# Side-chain substitutions in a minibinder against a *Faecalitalea* isomerase

The target is 1-(5-phosphoribosyl)-5-[(5-phosphoribosylamino)methylideneamino] imidazole-4-carboxamide isomerase from *Faecalitalea cylindroides*, an enzyme of histidine biosynthesis.

The target sequence, possibly a single domain, is: MILGSAALKNPPLVKEAVKQYGEKIAVGIDAKEGYVSIDGWISQSDVYYLDFAKAMEDIGVRNIIFTDISRDGTLTGPNTKQLAKLQEAVSCDITASGGIKNMDHIIELYDMGLYAAIAGKAIYSKTLDLKQAIDFCKTGRIN

The starting 63-residue minibinder is: MSLMDRVRAAAKAGREKYRALGYNPDIWDPVPVKDDDGNTVAVVVIFADSLPPDHFNVLIRLR

A model of the two together, with the target as the first chain:
Amino acid sequence: MILGSAALKNPPLVKEAVKQYGEKIAVGIDAKEGYVSIDGWISQSDVYYLDFAKAMEDIGVRNIIFTDISRDGTLTGPNTKQLAKLQEAVSCDITASGGIKNMDHIIELYDMGLYAAIAGKAIYSKTLDLKQAIDFCKTGRIN
Amino acid sequence: MSLMDRVRAAAKAGREKYRALGYNPDIWDPVPVKDDDGNTVAVVVIFADSLPPDHFNVLIRLR
């Protein structure tokens, strides 16, 4: 279960969901220039993504999905600088989303020690071979 | 049946399920892709936004 704008608007709801469902709860953080966006990316907040991530960790969230909105669907690569800062800020499992194009990006995210990656356009536009990516992540080697 | 055929089928089925239930833009579940033995071989992620039927997101575990 992934919680989006509700997590910014209603932290007590997130805390209760984590109490009931534990690690099955993930919070989606979608940010533009580091500031959290809500309502399907229509509304921009004044909340910095690292501060929001720390607040979510403090209420028991263990899983964060991070998207740099500017990279979504672009095939220009994930925002590894923002992802690295997020890894430093929280102990949560972090899933990278947005900008993934090919195996070079999968390898980079794997080497960073991130929990997961979400690829979309790269798969249905065929710049990334899904089976190759899955097989790589099992062994850490390209066969 | 290829991995990608199974992913496309799961994405289509997942979208139809969420359309029938009404999307909540703040809450939705991943759709696991199973092989014939019942093993999860991929996970489709359907965000609240409606995408064309041939567009989908896949979660790849890195660790």
């Amino acid at each position: 279960m992934i919680l989006g704008s509700a997590a910014l608007k209603n932290p007590p709801l997130v805390k209760e969901a984590v109490k009931q469902y534990g690690e099955k709860i993930a919070v989606g953080i979608d940010a533009k220039e580091g500031y959290v966006s809500i309502d399907g990316w229509i509304s921009q907040s004044d909340v910095y993504y690292l501060d929001f991530a720390k607040a979510m960790e403090d209420i028991g969230v263990r899983n964060i999905i991070f998207t740099d909105i500017s990279r979504d669907g672009t095939l220009t690569g994930p925002n590894t600088k923002q992802l690295a800062k997020l890894q430093e800020a929280v102990s949560c499992d972090i899933t990278a989303s947005g900008g993934i194009k090919n195996m070079d990006h999968i390898i980079e995210l794997y080497d960073m020690g991130l929990y997961a990656a979400i690829a979309g356009k790269a798969i249905y536009s065929k710049t990334l071979d899904l089976k190759q990516a899955i097989d790589f992540c099992k062994t850490g080697r390209i066969n | 049946m290829s991995l990608m055929d199974r992913v496309r089928a799961a994405a289509k089925a997942g979208r139809e399920k969420y359309r029938a239930l009404g999307y909540n833009p703040d809450i939705w579940d991943p759709v696991p892709v199973k092989d014939d033995d019942g093993n999860t071989v991929a996970v489709v992620v359907i965000f609240a936004d409606s995408l064309p039927p041939d567009h989908f997101n896949v979660l790849i575990r890195l660790r």

The site centres on the target strand from Ala116 to Ala119, which pairs with the binder's last strand. Nearby, target helices present Leu109, Tyr110, Ile123, Tyr124 and Leu130, while the target's N-terminal residues meet a binder loop. Structures and outcomes alike are computed, with nothing measured in the laboratory. Each variant is made from, and compared with, the best design so far; substitutions always refer to the binder.

## 1. Positions 57, 61 and 62

The first variant combines p.Asn57Gln, p.Arg61Tyr and p.Leu62Ile. Asn57 rests against target Ile118, Arg61 hydrogen-bonds to target Tyr115, and Leu62 lies among target Leu109, Tyr110 and Leu114 to Ala117. Predicted binding is essentially unchanged, so the starting design stays. Gln57 also reaches target Gly120, Tyr61 meets Tyr115 without the hydrogen bond, and Ile62 keeps most of leucine's neighbours. Small gains and losses may cancel.

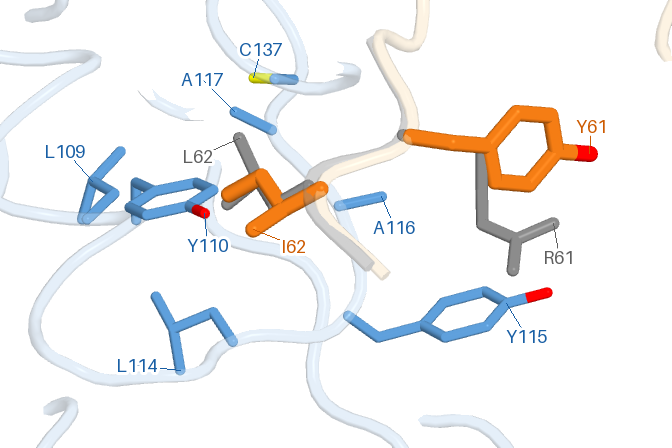
Substitutions p.Leu62Ile and p.Arg61Tyr near target Leu109, Tyr110 and Tyr115, with old side chains gray, new ones orange and target residues blue. The close-ups each come from a single predicted structure, whose polar contacts are dashed; the text counts only contacts that most of the models share.

## 2. Positions 23, 48 and 52

Substitutions p.Tyr23Gly, p.Ala48Lys and p.Pro52Ser alter loop residues with no steady target contact. Predicted binding is stronger, and all three are carried forward. The new residues also lack steady contacts, but binder Asp26 gains a hydrogen bond to target Ser5. Altered loop flexibility might be responsible, though no single substitution can be credited.

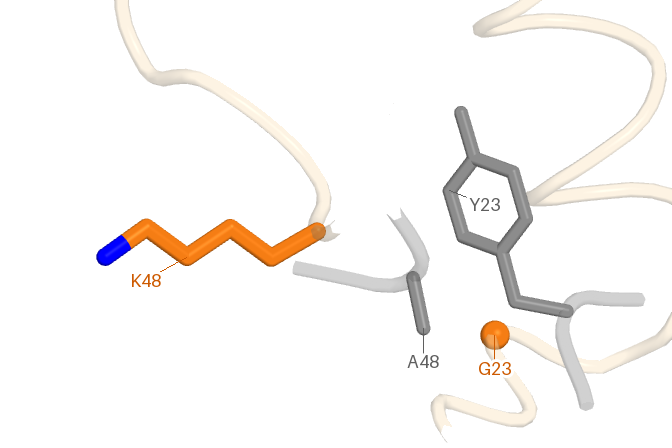
Substitutions p.Ala48Lys and p.Tyr23Gly, with no target residue close enough to draw.

## 3. Positions 13 and 29

Here p.Ala13Arg changes a helix residue without target partners, and p.Asp29Val a strand residue that grazes target Met1. The pair strengthens predicted binding and is retained. Neither new residue holds a contact, yet binder Trp28 now meets target Ile65 and binder Leu59 meets target Thr95, while binder Ile27 and Phe47 lose target Met1 and Ile118, respectively. Valine favors strands more than aspartate does, which may help position the neighbouring tryptophan.

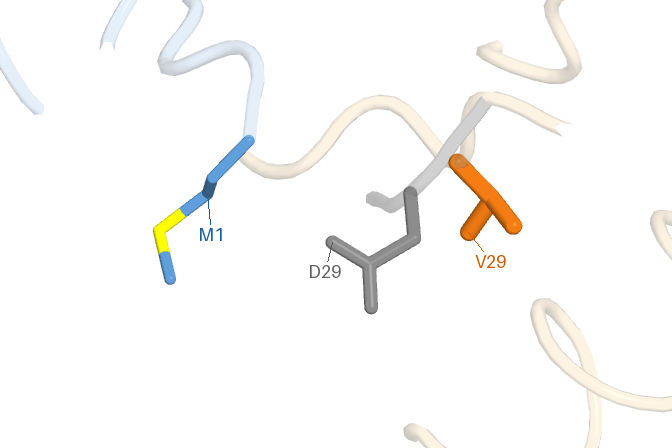
Substitution p.Asp29Val beside target Met1.

## 4. Positions 55, 57 and 58

This variant carries p.His55Leu, p.Asn57Gln and p.Val58Leu. His55 touches target Tyr124 and Asn57 target Ile118; Val58 lies against target Ile123 and Leu130 and pairs its backbone with target Ala119. Predicted binding is weaker, and the variant is dropped. All these contacts persist, so they do not explain the loss. Since Gln57 appeared in variant 1 without net harm, the leucines are the likelier cause.

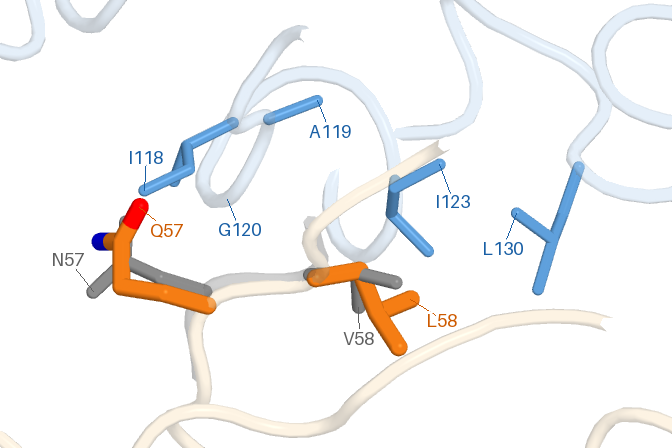
Substitutions p.Val58Leu and p.Asn57Gln near target Ile118, Ala119, Ile123 and Leu130.

## 5. Positions 27, 60 and 61

The substitutions are p.Ile27Val, p.Ile60Ala and p.Arg61Lys. Ile27 brushes target Ile2 and Leu3. Ile60 pairs with the backbone of target Ala117 and contacts target Leu130 and Ile134, while Arg61 hydrogen-bonds to target Tyr115. Predicted binding becomes far weaker, and the variant is discarded. No reliable placement on the target emerges. Alanine's methyl group may leave a hydrophobic gap at position 60, although the other changes could contribute.

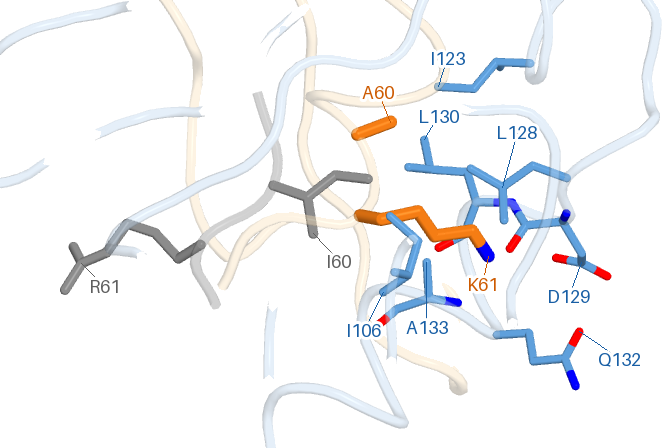
Substitutions p.Ile60Ala and p.Arg61Lys, overlaid on the earlier design's pose, with target Ile106, Ile123 and Leu130.

## 6. Positions 31 and 42

Two strand residues change through p.Val31Ile and p.Ala42Gln. Val31 has no steady target partner, and Ala42 only skims target Ile134. The result is weaker predicted binding, so neither is kept. The new residues make no lasting contact, and binder Leu59 loses target Thr95. A larger, polar glutamine may fit poorly near the hydrophobic Ile134, but the contacts offer little explanation.

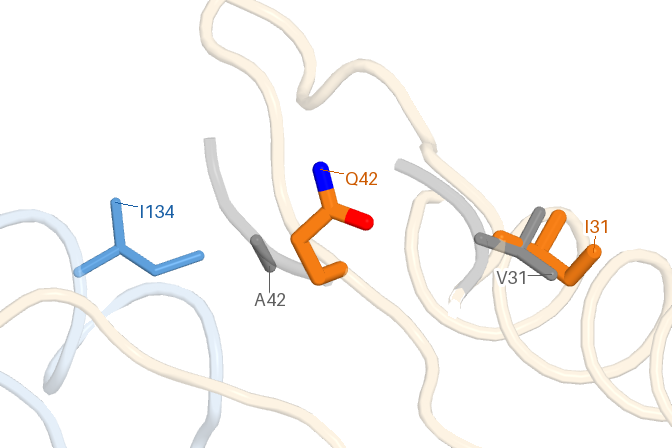
Substitutions p.Ala42Gln and p.Val31Ile, shown with target Ile134.

## 7. Positions 15, 31, 34 and 46

Substitutions p.Arg15Lys, p.Val31Ile, p.Lys34Glu and p.Ile46Thr all replace residues without steady target contact. Predicted binding is stronger, making this the best design so far. The new side chains remain off the interface, but binder Val41 gains target Ile134 and binder Phe56 gains target Tyr124, suggesting a subtle repositioning. Ile31 and the loss of binder Leu59's contact with target Thr95 both recur from variant 6, so neither alone accounts for the opposite outcomes.

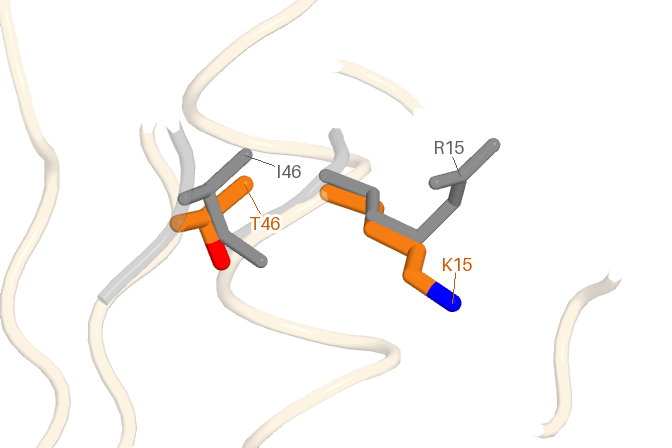
Substitutions p.Arg15Lys and p.Ile46Thr, with no target residue within drawing range.

## 8. Positions 28, 48, 50 and 52

Next come p.Trp28Arg, p.Lys48Ala, p.Ser50Thr and p.Ser52Lys. Trp28 sits against target Ile2 and Ile65, Lys48 brushes target Trp41 and Asp72, and the serines have no steady partners. Predicted binding holds level, and the variant is not adopted. Arg28 keeps Ile2 but exchanges Ile65 for a salt bridge with target Asp30, so charge pairing may compensate for lost hydrophobic contact. Binder Ile60 also gains target Ile134, while binder Asp26 loses its bond to the backbone of target Ser5.

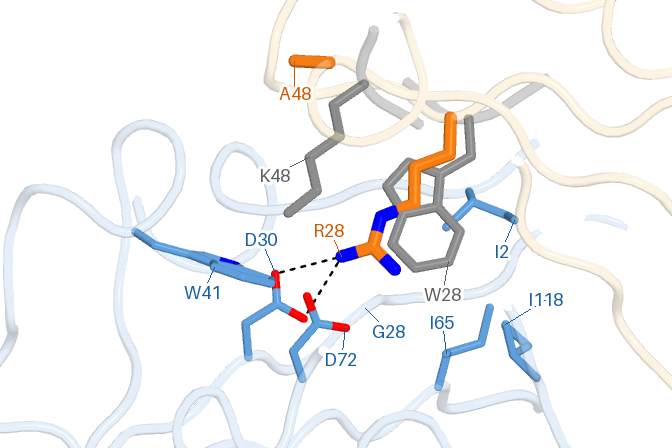
Substitutions p.Trp28Arg and p.Lys48Ala with target Ile2, Asp30, Trp41, Ile65 and Asp72.

## 9. Positions 56, 57, 60 and 63

This variant joins p.Phe56Ala, p.Asn57Glu, p.Ile60Pro and p.Arg63Leu. Phe56 contacts target Ile123 and Tyr124, Asn57 target Ile118, and Ile60 target Ala117 and Leu130; Arg63 forms a salt bridge with target Asp93. Predicted binding is much weaker, and the set is rejected. The binder finds no dependable position. Proline lacks the amide hydrogen used in strand pairing, and losing the aromatic ring and the positive charge plausibly compounds the damage.

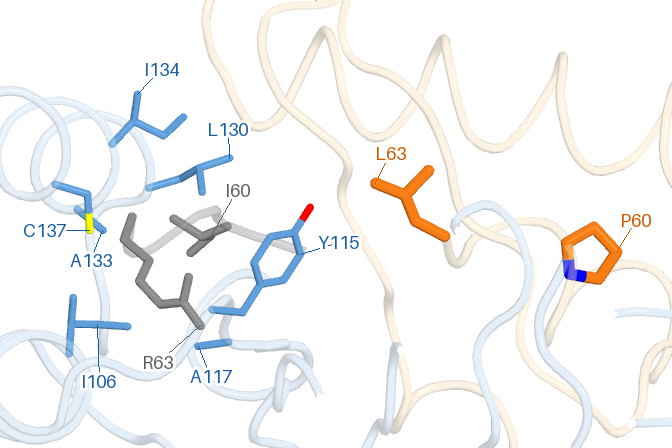
Substitutions p.Ile60Pro and p.Arg63Leu, overlaid on the earlier design's pose, with target Tyr115, Ala117 and Leu130.

## 10. Positions 2 and 47

Substitutions p.Ser2Thr and p.Phe47Ala affect loop residues that currently hold no target contact. There is no appreciable change in predicted binding, and the best design so far stands. Neither replacement engages the target, and binder Asp26 again loses its bond to the backbone of target Ser5. The ring of Phe47 appears dispensable here.

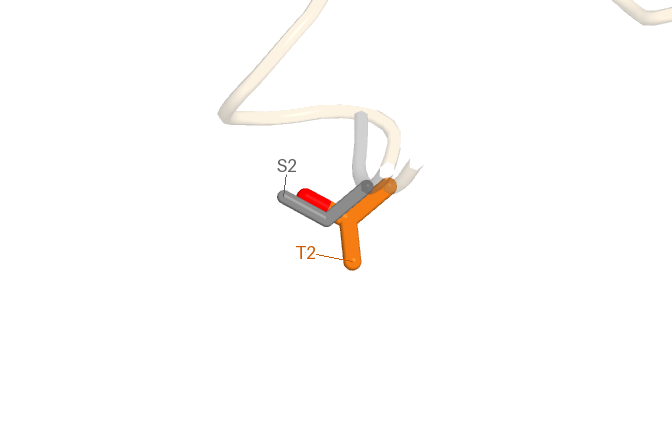
Substitution p.Ser2Thr, with no target residue near enough to show.

## 11. Positions 30 and 50

With p.Pro30Ala and p.Ser50Val, a strand residue and a loop residue change, both without steady target partners. Predicted binding stays about the same, and neither is carried forward. No new contacts form. The bond from binder Asp26 to the backbone of target Ser5 disappears once more without net cost, suggesting that it contributes little by itself.

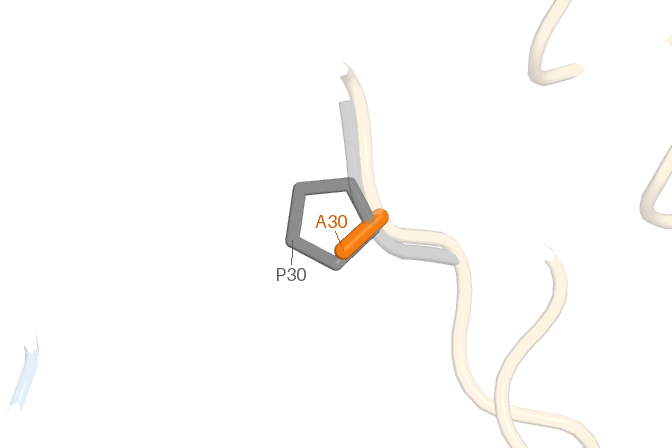
Substitution p.Pro30Ala, with no target residue close enough to appear.

## 12. Positions 3, 56, 59 and 63

The substitutions are p.Leu3Pro, p.Phe56Met, p.Leu59Tyr and p.Arg63Lys. Binder Leu3 contacts target Leu130 and Lys131, Phe56 target Ile123 and Tyr124, and Leu59 target Ala116 and Ile118; Arg63 pairs with target Asp93. Far weaker predicted binding rules the variant out. Met56 and Tyr59 keep their partners, with Tyr59 adding target Thr95, but Pro3 loses contact and the shorter Lys63 forms no salt bridge. These losses, and proline's tendency to disturb helices, are plausible causes.

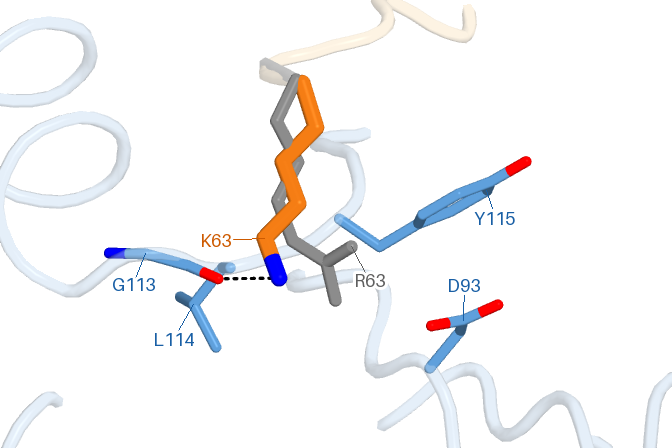
Substitution p.Arg63Lys with target Asp93, Gly113, Leu114 and Tyr115.

## 13. Positions 58, 59 and 63

Here p.Val58Phe, p.Leu59Ala and p.Arg63Tyr are combined. Val58 faces target Ile123 and Leu130, Leu59 covers target Ala116 and Ile118, and Arg63 bonds to target Asp93 and Gly113. Predicted binding weakens sharply, and the variant is abandoned. Its placement on the target is uncertain. Phenylalanine may crowd the space valine fills, while alanine offers less hydrophobic surface and tyrosine cannot supply the charge.

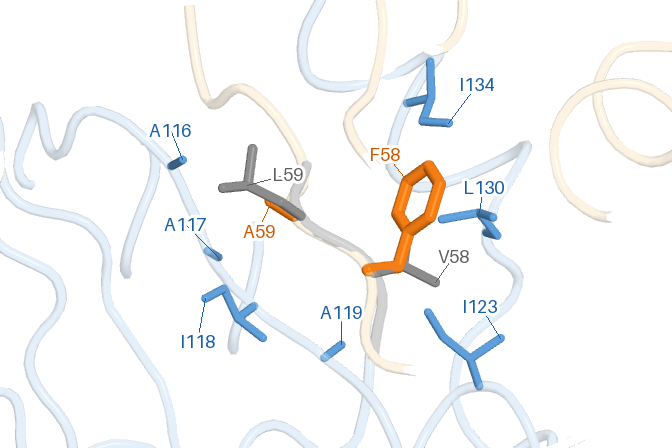
Substitutions p.Val58Phe and p.Leu59Ala near target Ala116, Ile118, Ile123 and Leu130.

## 14. Positions 27, 58 and 60

This variant contains p.Ile27Val, p.Val58Tyr and p.Ile60Leu. Ile27 grazes target Ile2, while Val58 and Ile60 pair with the target strand and share target Leu130. Predicted binding is far weaker, so nothing is retained. No trustworthy arrangement of the complex results. Both strand positions lose β-branched side chains, which favor an extended backbone. Every variant enlarging position 58 has fared worse, consistent with limited room, though none isolates that change.

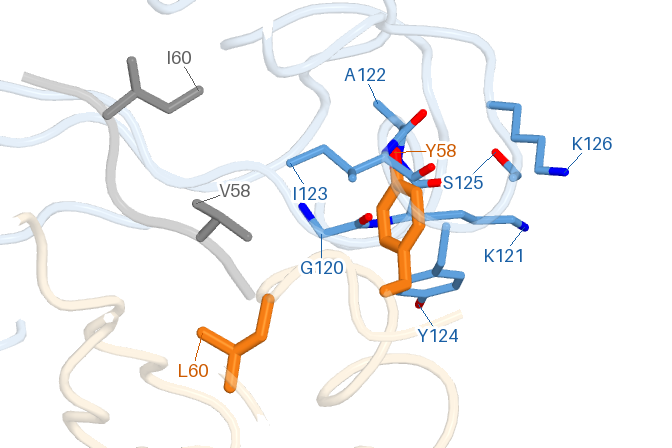
Substitutions p.Val58Tyr and p.Ile60Leu, overlaid on the earlier design's pose, with target Gly120, Ile123 and Tyr124.

## 15. Positions 26, 56 and 62

Substitutions p.Asp26Leu, p.Phe56Trp and p.Leu62Asn are made together. Asp26 hydrogen-bonds to target Gly4, Ser5 and Ala6, Phe56 meets target Ile123 and Tyr124, and Leu62 occupies the pocket beside target Leu109. The variant shows much weaker predicted binding and is set aside. Trp56 keeps its partners, but Leu26 retains only the backbone bond to Gly4, and Asn62 loses target Leu109, Ala116 and Ala117. Removing a hydrogen-bond acceptor and putting a polar group in a hydrophobic pocket probably both cost.

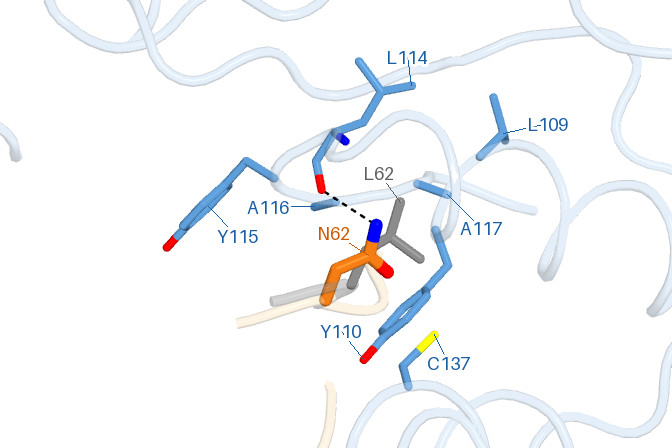
Substitution p.Leu62Asn among target Leu109, Tyr110, Leu114 and Tyr115.

## 16. Positions 28, 61 and 62

The substitutions are p.Trp28Phe, p.Arg61Thr and p.Leu62Asp. Trp28 touches target Ile2 and Ile65, Arg61 bonds to target Tyr115, and Leu62 fills the pocket by target Leu109 and Tyr110. Predicted binding is again far weaker, and the variant is not kept. The complex cannot be modelled with confidence. Positions 28 and 61 have tolerated other replacements, making the charge of Asp62 in a hydrophobic pocket the leading suspect.

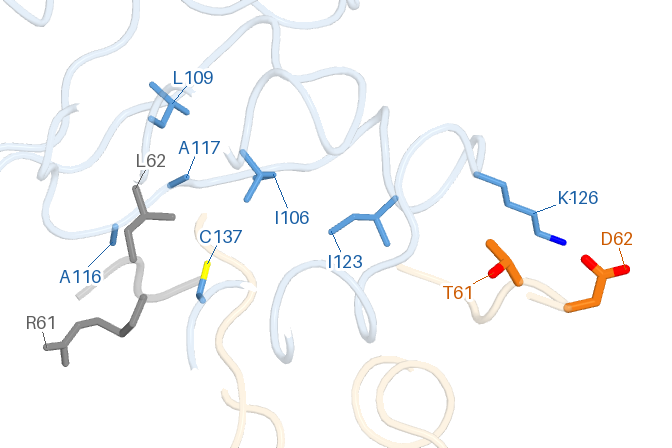
Substitutions p.Leu62Asp and p.Arg61Thr, overlaid on the earlier design's pose, with target Ile106, Leu109 and Ala117.

## 17. Positions 4, 26, 56 and 62

This variant brings together p.Met4Phe, p.Asp26Glu, p.Phe56Tyr and p.Leu62Met. Met4 contacts target Ile123 and Leu130, Asp26 bonds to target Gly4 through Ala6, Phe56 meets target Ile123 and Tyr124, and Leu62 sits in its pocket. Predicted binding weakens greatly, and the variant is dropped. Tyr56 keeps its partners and Met62 additionally reaches target Ile106 and Cys137. However, Phe4 only grazes Ile123, and Glu26 loses the backbone bond to Gly4. These losses may outweigh the added contacts.

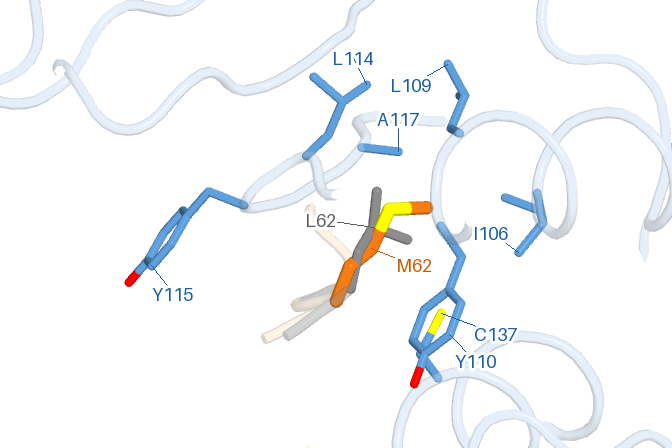
Substitution p.Leu62Met among target Ile106, Leu109, Tyr110 and Cys137.

## What the predictions favor

The overall best is variant 7, which also carries the substitutions of variants 2 and 3. Its interface is confidently modelled, and its predicted binding is far stronger than that of the starting design.

Its sequence is: MSLMDRVRAAAKRGKEKYRALGGNPDIWVPIPVEDDDGNTVAVVVTFKDSLSPDHFNVLIRLR

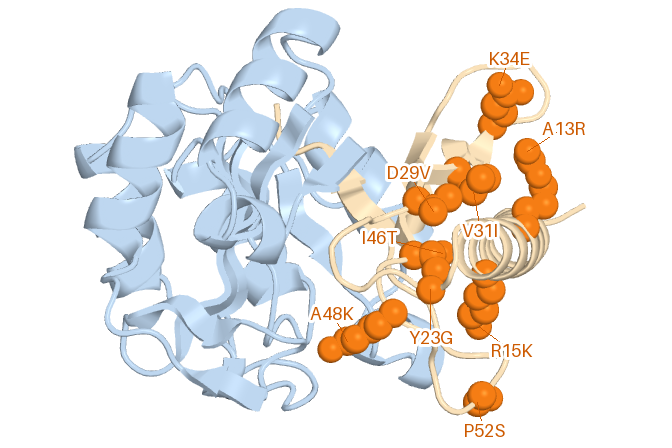
The final complex, with the target pale blue, the binder pale orange and side chains differing from the start as orange spheres.

The retained substitutions make no steady target contact, so their benefit is probably indirect. Because substitutions always came in groups, preferences at individual positions remain inferences.

The predictions favor a binder strand that pairs with the target through the backbones of residues 58, 60 and 62. It calls for compact, β-branched Val58 and Ile60 against target Leu130, hydrophobic Leu59 over target Ala116 and Ile118, and leucine, or perhaps isoleucine, at 62 beside target Leu109 and Tyr110. Arg63 supplies the charge and reach for target Asp93.

Around this strand, binder Leu3, Met4 and Phe56 cover the target's helical surface from Ile123 to Lys131, and Asp26 offers a short polar side chain to target Ser5 and Ala6. Binder positions 28 and 61 appear more permissive. The changes to avoid are bulk at 58, shrinkage at 59 or 60, proline at 3 or 60, polar or charged residues at 62, and replacement of Asp26 or Arg63.